The target was an RNA polymerase sigma-70 region 2 domain-containing protein from Enterococcaceae.

Target sequence: MTDEEYLIGLLNRDEEILSELMDTYMKLLWAVGSKYLNHQQGVTIQDIEELVSDVFIRLWKNPKGFNPSKGSLKTYLCMMTRSMALNKMKQTSKDVTVELDDSIKATLTKEESSMDWQSFYQAVMTLEEPTREIIIKRYFYEMKPKEIQEKTGYDSKLIDNKLYQGKKKLQKQFRELGGEIG

Starting nanobody, numbered sequentially rather than by an antibody scheme: EVQLVESGGGLVQPGGSLRLSCAASGFSLSYGYGIHWVRRAPGKGEELVARIRPAFDSTYYADSVKGRFTISADISKNTAYLQMNSLRVEDTAVYYCARSFFGSRDPGSLDYLDHWGQGTLVTVSS

Every structure and binding outcome described here came from computation, not from experiment.

## Candidate 1: position 31

The first mutation changed the binder's tyrosine 31 to tryptophan, in CDR1, where the tyrosine lay against target Glu50. Computed binding went down sharply. Trp31 kept that contact and also reached target Gln46, so its contacts did not explain the drop. The starting design remained the reference.

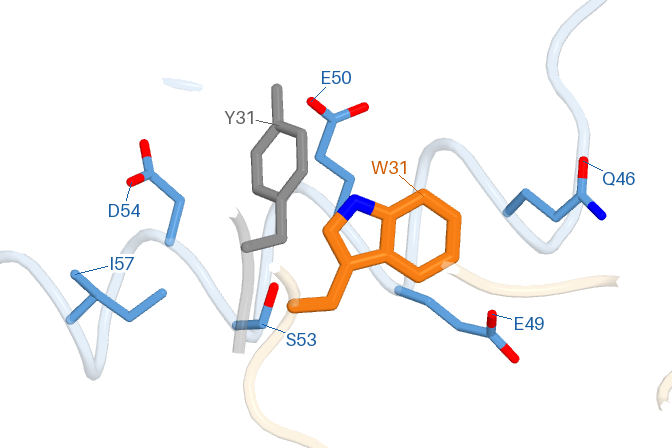
Tyrosine 31 (gray, old) to tryptophan (orange, new), with target residues in blue, including Gln46, Glu50 and Asp54. In every panel, a dashed line is a polar contact in that particular model; a bond that most other predictions lack is treated as absent in the text.

## Candidate 2: position 58

In CDR2, mutating serine 58 to glycine removed a side chain that hydrogen-bonded to target Glu15. This was predicted to be helpful, and the candidate became the reference. Gly58 only grazed Glu15, but binder Arg51 and Arg53 both formed salt bridges to it. Removing the serine may have let the arginines approach the carboxylate.

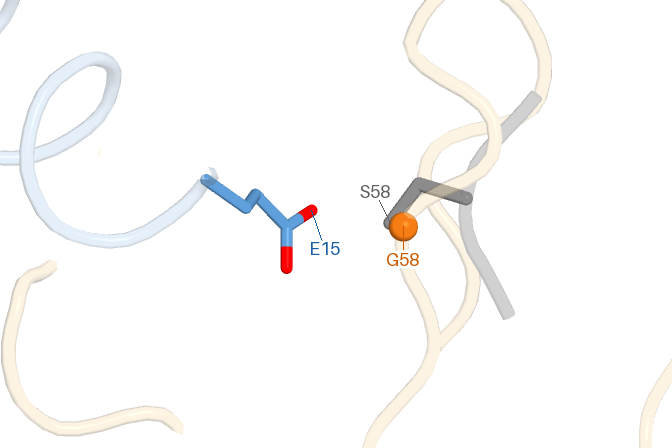
Serine 58 to glycine, with target Glu15.

## Candidate 3: positions 31 and 102

This candidate combined tyrosine 31 to arginine with phenylalanine 102 to isoleucine, in CDR3. In the reference, Tyr31 rested on target Glu50, Ser53 and Asp54, and Phe102 on target Met26. The pair underperformed in silico and was dropped. Arg31 formed salt bridges to Glu50 and Asp54, and Ile102 added target Met22, but binder Tyr33 and Phe101 lost packing against target Glu49 and Trp30, respectively. Those losses may have outweighed the new charge pairs.

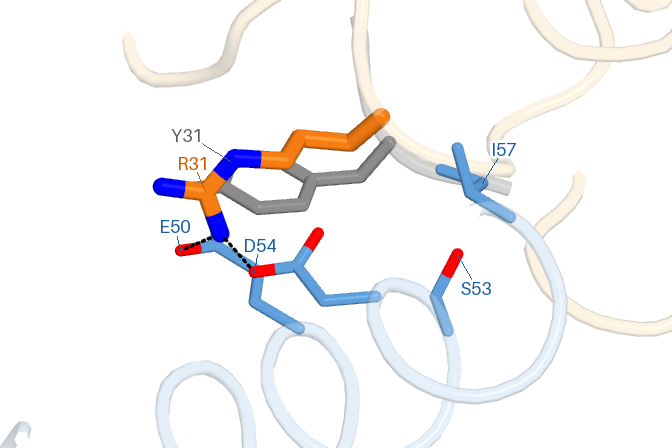
Tyrosine 31 to arginine, with target Glu50, Ser53, Asp54 and Ile57.

## Candidate 4: positions 31 and 101

Tyrosine 31 to arginine returned alongside phenylalanine 101 to tryptophan, at a CDR3 position touching target Met26, Trp30 and Glu49. Computed binding went down, and the reference stood. Trp101 kept the same partners, while Arg31 again paired with target Glu50 and Asp54. Binder Tyr33 shifted its packing from Glu49 to Glu50 in both arginine candidates, suggesting that Arg31 disturbed it, although neither isolated that mutation.

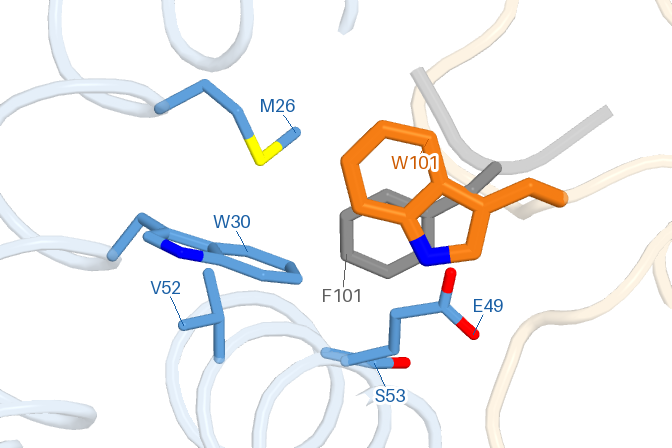
Phenylalanine 101 to tryptophan, with target Met26, Trp30 and Glu49.

## Candidate 5: position 56

Mutating the binder's phenylalanine 56 to tyrosine added a hydroxyl to a CDR2 ring nestled among target Leu18, Met22, Phe56, Ile57 and Trp60. The change was predicted to be very harmful and was not kept. Tyr56 lost contact with the target's Phe56, and binder Arg53 let go of target Glu15 and Ser19. Burying a hydroxyl without a partner is costly, and this hydrophobic pocket probably accommodated it poorly.

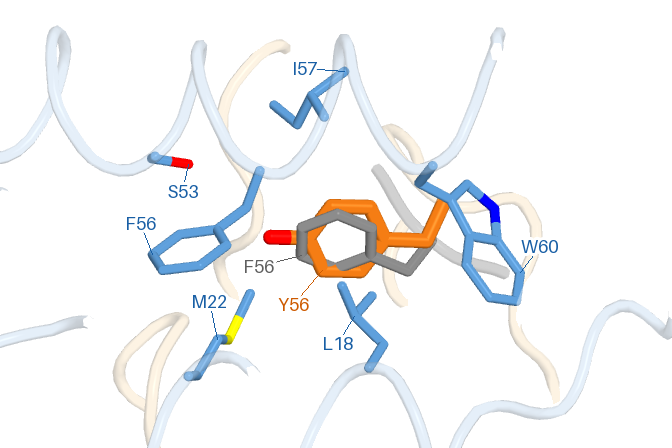
Binder phenylalanine 56 to tyrosine, with target Leu18, Met22, Phe56, Ile57 and Trp60.

## Candidate 6: positions 33 and 59

Next came tyrosine 33 to threonine in CDR1 and threonine 59 to tyrosine in CDR2. Tyr33 had packed against and hydrogen-bonded to target Glu49, whereas Thr59 only brushed target Glu15. The candidate fell far below the reference in silico. Thr33 made no lasting contact, Tyr59 stayed peripheral, and binder Gly26 and Tyr31 lost contacts too. Threonine was probably too short to anchor CDR1 at Glu49.

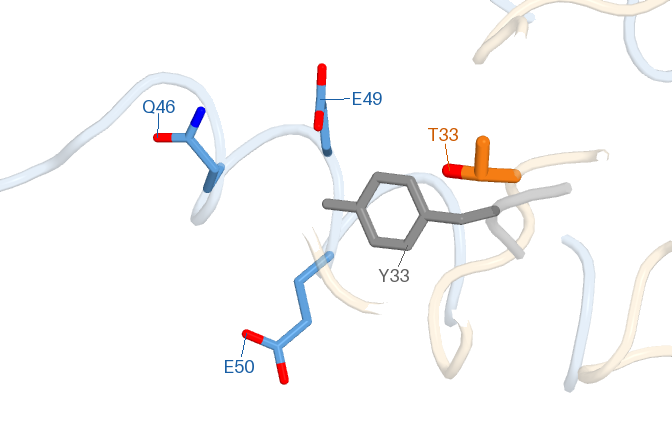
Tyrosine 33 to threonine, with target Gln46, Glu49 and Glu50.

## Candidate 7: positions 56 and 102

The binder mutations phenylalanine 56 to serine and phenylalanine 102 to glycine replaced the ring in the hydrophobic pocket and the ring on target Met26. Computed binding went down steeply, and neither was retained. The binder shifted, with Ser56 touching target Trp60 and hydrogen-bonding to Glu15, and Gly102 hardly reaching the target. One new polar bond was unlikely to repay so much lost nonpolar packing.

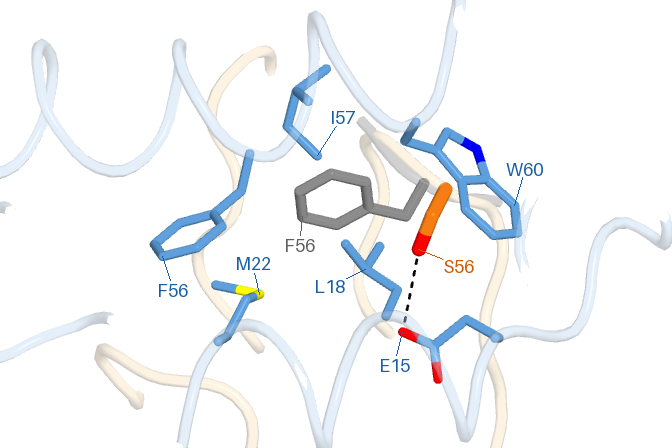
Binder phenylalanine 56 to serine, with target Glu15, Leu18, Met22 and Trp60.

## Candidate 8: positions 30 and 102

Here serine 30 to arginine, in CDR1, accompanied phenylalanine 102 to methionine. Ser30 had skimmed target Ile57, and Phe102 had leaned on target Met26. This candidate outperformed the reference in silico and replaced it. Met102 packed against target Met22, Met26, Ser53 and Phe56, while Arg30 only grazed target Asp54 and Ile57. Flexible methionine may have fitted this surface better than a rigid ring, though arginine's charge could also have helped near Asp54.

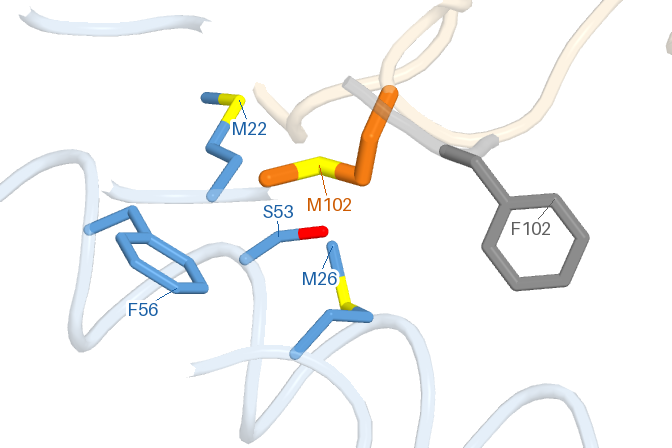
Phenylalanine 102 to methionine, with target Met22, Met26, Ser53 and Phe56.

## Candidate 9: positions 31 and 102

Tyrosine 31 to alanine altered the side chain covering target Glu50, Ser53 and Asp54, and methionine 102 to threonine altered the one by target Met22 and Met26. Together they were predicted to be strongly harmful and were discarded. Ala31 made only a backbone hydrogen bond to Ser53, and Thr102 touched target Asp23 instead of the methionines. Both replacements seemed too small to cover the vacated surfaces.

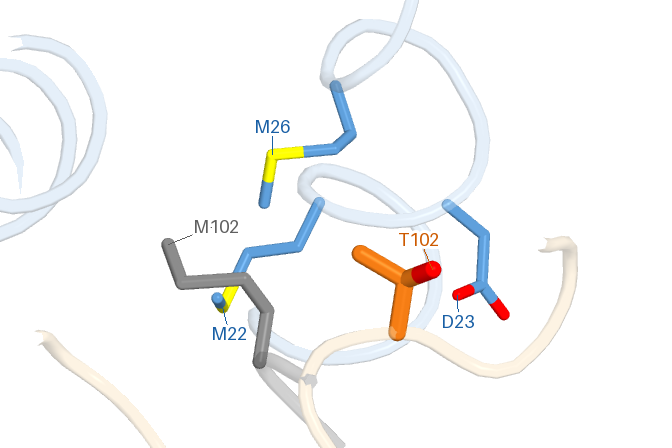
Methionine 102 to threonine, with target Met22, Asp23 and Met26, and the old binder overlaid on the new pose.

## Candidate 10: positions 32 and 101

This candidate joined glycine 32 to asparagine, in CDR1, with phenylalanine 101 to arginine. The Gly32 backbone had hydrogen-bonded to target Ser53, and Phe101 had touched target Met26, Trp30 and Glu49. Computed binding went down markedly, leaving the reference unchanged. Asn32 preserved the backbone bond, but Arg101 traded the ring's packing for a salt bridge to Glu49, and binder Met102 lost target Met22 and Phe56. Charge pairing appeared to be a poor substitute for hydrophobic contact here.

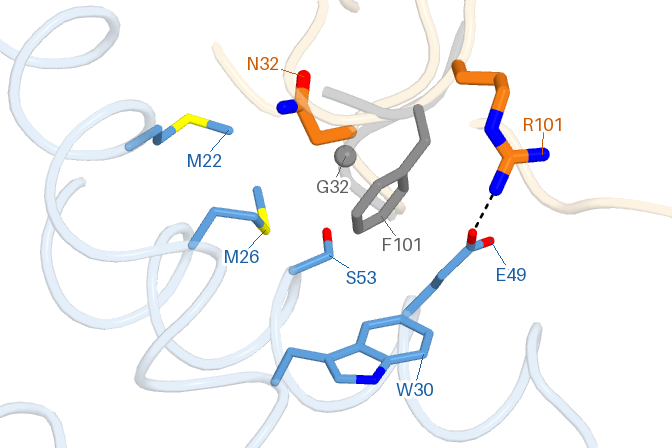
Phenylalanine 101 to arginine and glycine 32 to asparagine, with target Met26, Trp30, Glu49 and Ser53.

## Candidate 11: positions 31, 33 and 56

Three binder mutations came together: tyrosine 31 to leucine, tyrosine 33 to asparagine and phenylalanine 56 to leucine. The tyrosines had covered target Glu49, Glu50, Ser53 and Asp54, and the phenylalanine had filled the pocket. The candidate underperformed severely in silico and was set aside. No binding pose could be modelled reliably, so no new contacts could be read. Losing three rings may have left too little to position the binder.

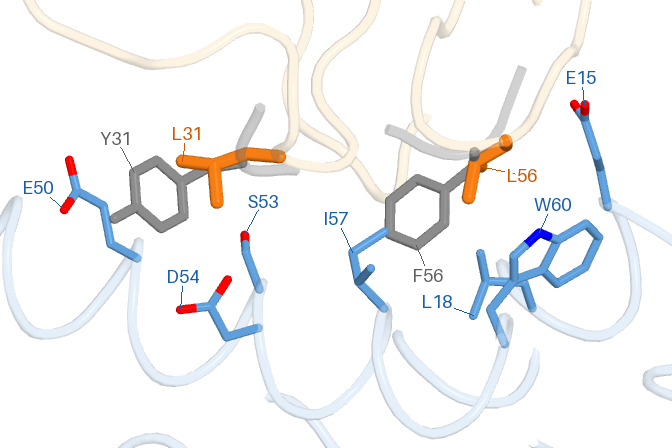
Binder phenylalanine 56 and tyrosine 31 to leucine, with target Leu18, Glu50, Asp54 and Trp60.

## Candidate 12: positions 53, 58 and 111

Arginine 53 to tyrosine and glycine 58 back to serine, both in CDR2, came with aspartate 111 to glycine in CDR3. Arg53 had engaged target Glu15 and Ser19, the Gly58 backbone had bonded to Glu15, and Asp111 had no regular target partner. Computed binding went up, making this the reference.

Ser58 hydrogen-bonded to Glu15 and binder Phe101 gained target Ser53, while Tyr53 and Gly111 made no stable contact. The salt bridges to Glu15 disappeared, as did one from binder Arg105 to target Glu20. The contacts did not readily explain the gain, but those bridges were apparently dispensable.

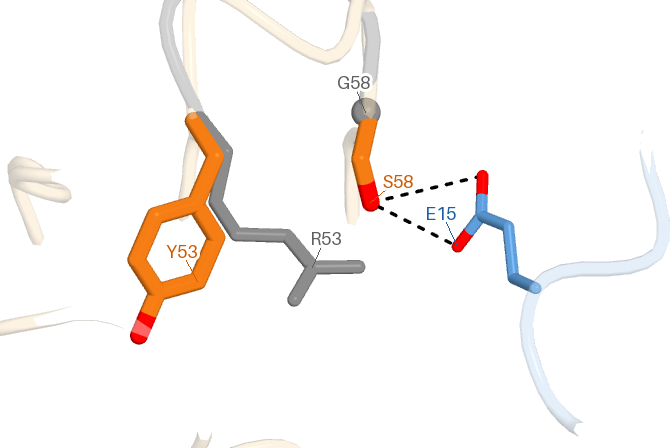
Arginine 53 to tyrosine and glycine 58 to serine, with target Glu15, and the old binder overlaid on the new pose.

## Candidate 13: positions 101 and 102

Phenylalanine 101 to arginine and methionine 102 to phenylalanine changed neighbours that together covered target Met22, Met26, Glu49, Ser53 and Phe56. The combination was predicted to be very harmful and was not adopted. The binder moved, with Arg101 forming a salt bridge to Glu49 and Phe102 landing on target Glu15 and Leu18, and CDR1 lost backbone hydrogen bonds. As in candidate 10, arginine may have drawn CDR3 off its hydrophobic footing.

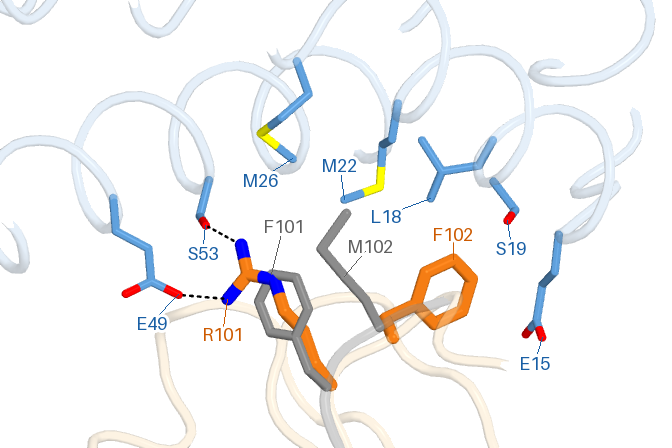
Methionine 102 to phenylalanine and phenylalanine 101 to arginine, with target Glu15, Leu18, Met26 and Glu49, and the old binder overlaid on the new pose.

## Candidate 14: positions 106 and 112

Aspartate 106 to arginine and tyrosine 112 to glycine changed CDR3 residues with no persistent target contact. They were predicted to be harmless but brought no clear gain, so the reference stayed. Neither replacement engaged the target, which probably explained the tolerance.

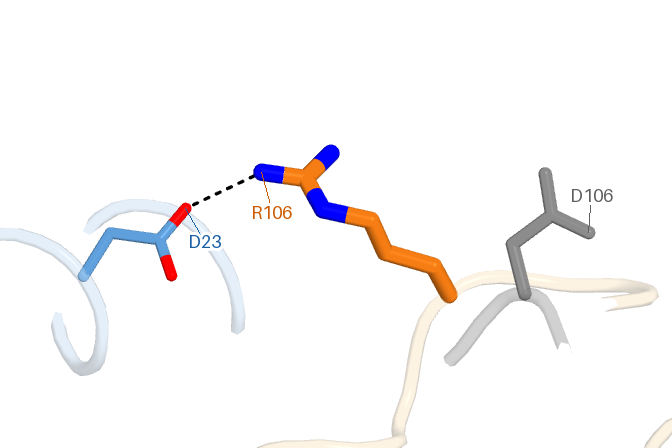
Aspartate 106 to arginine, with target Asp23.

## Candidate 15: positions 27, 56 and 99

The binder's pocket mutation, phenylalanine 56 to tyrosine, recurred with phenylalanine 27 to aspartate in CDR1 and arginine 99 to lysine in CDR3. Phe27 had lightly touched target Gln46, and Arg99 target Glu49. Computed binding went down a long way, and the candidate was dropped. The pose shifted, Asp27 and Lys99 held no steady contacts, and Tyr56 again missed target Phe56. The hydroxyl was a likely contributor, given candidate 5.

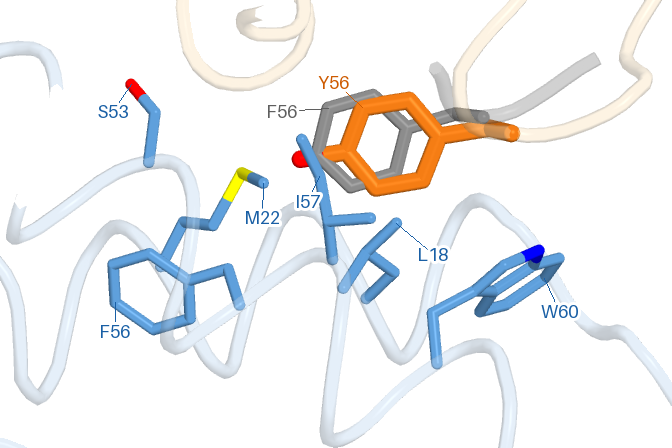
Binder phenylalanine 56 to tyrosine, with target Leu18, Met22, Phe56, Ile57 and Trp60.

## The final design and its lessons

Candidate 12 was the best overall and far outperformed the starting design in silico. It carried serine 30 to arginine, arginine 53 to tyrosine, phenylalanine 102 to methionine and aspartate 111 to glycine, with position 58 back at serine.

Final sequence: EVQLVESGGGLVQPGGSLRLSCAASGFSLRYGYGIHWVRRAPGKGEELVARIYPAFDSTYYADSVKGRFTISADISKNTAYLQMNSLRVEDTAVYYCARSFMGSRDPGSLGYLDHWGQGTLVTVSS

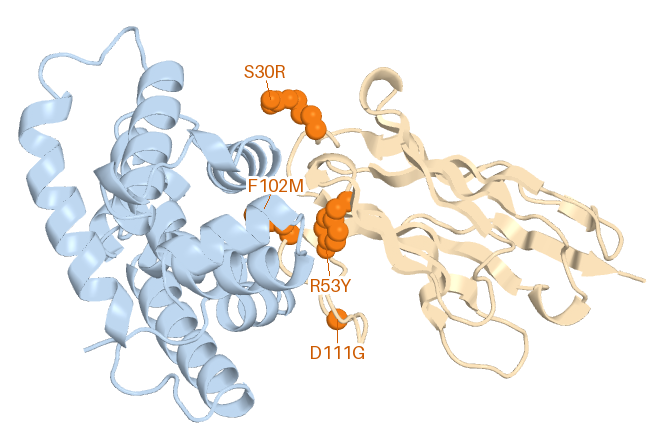
The final complex, with the target pale blue, the binder pale orange and side chains differing from the start as orange spheres.

The predictions favored a hydrophobic core in this confidently modelled interface. Binder position 56 preferred an unsubstituted phenyl ring among target Leu18, Met22, Phe56, Ile57 and Trp60, with binder Ala55 alongside. An aromatic Phe101 and a flexible Met102 covered the adjoining surface around target Met26. Along the target's acidic stretch, the predictions favored tyrosines at binder positions 31 and 33, supported by backbone hydrogen bonds from Gly26 and Gly32 to target Gln46 and Ser53. A small residue at binder position 58 suited target Glu15.

The clearest changes to avoid, each tested alone, were tyrosine at 56 and tryptophan at 31. Combinations that placed arginine at 31 or 101, or short side chains at 31, 33, 56 or 102, were also disfavored. Despite the target's many acidic residues, predicted binding was better served by close packing than by exchanging rings for salt bridges.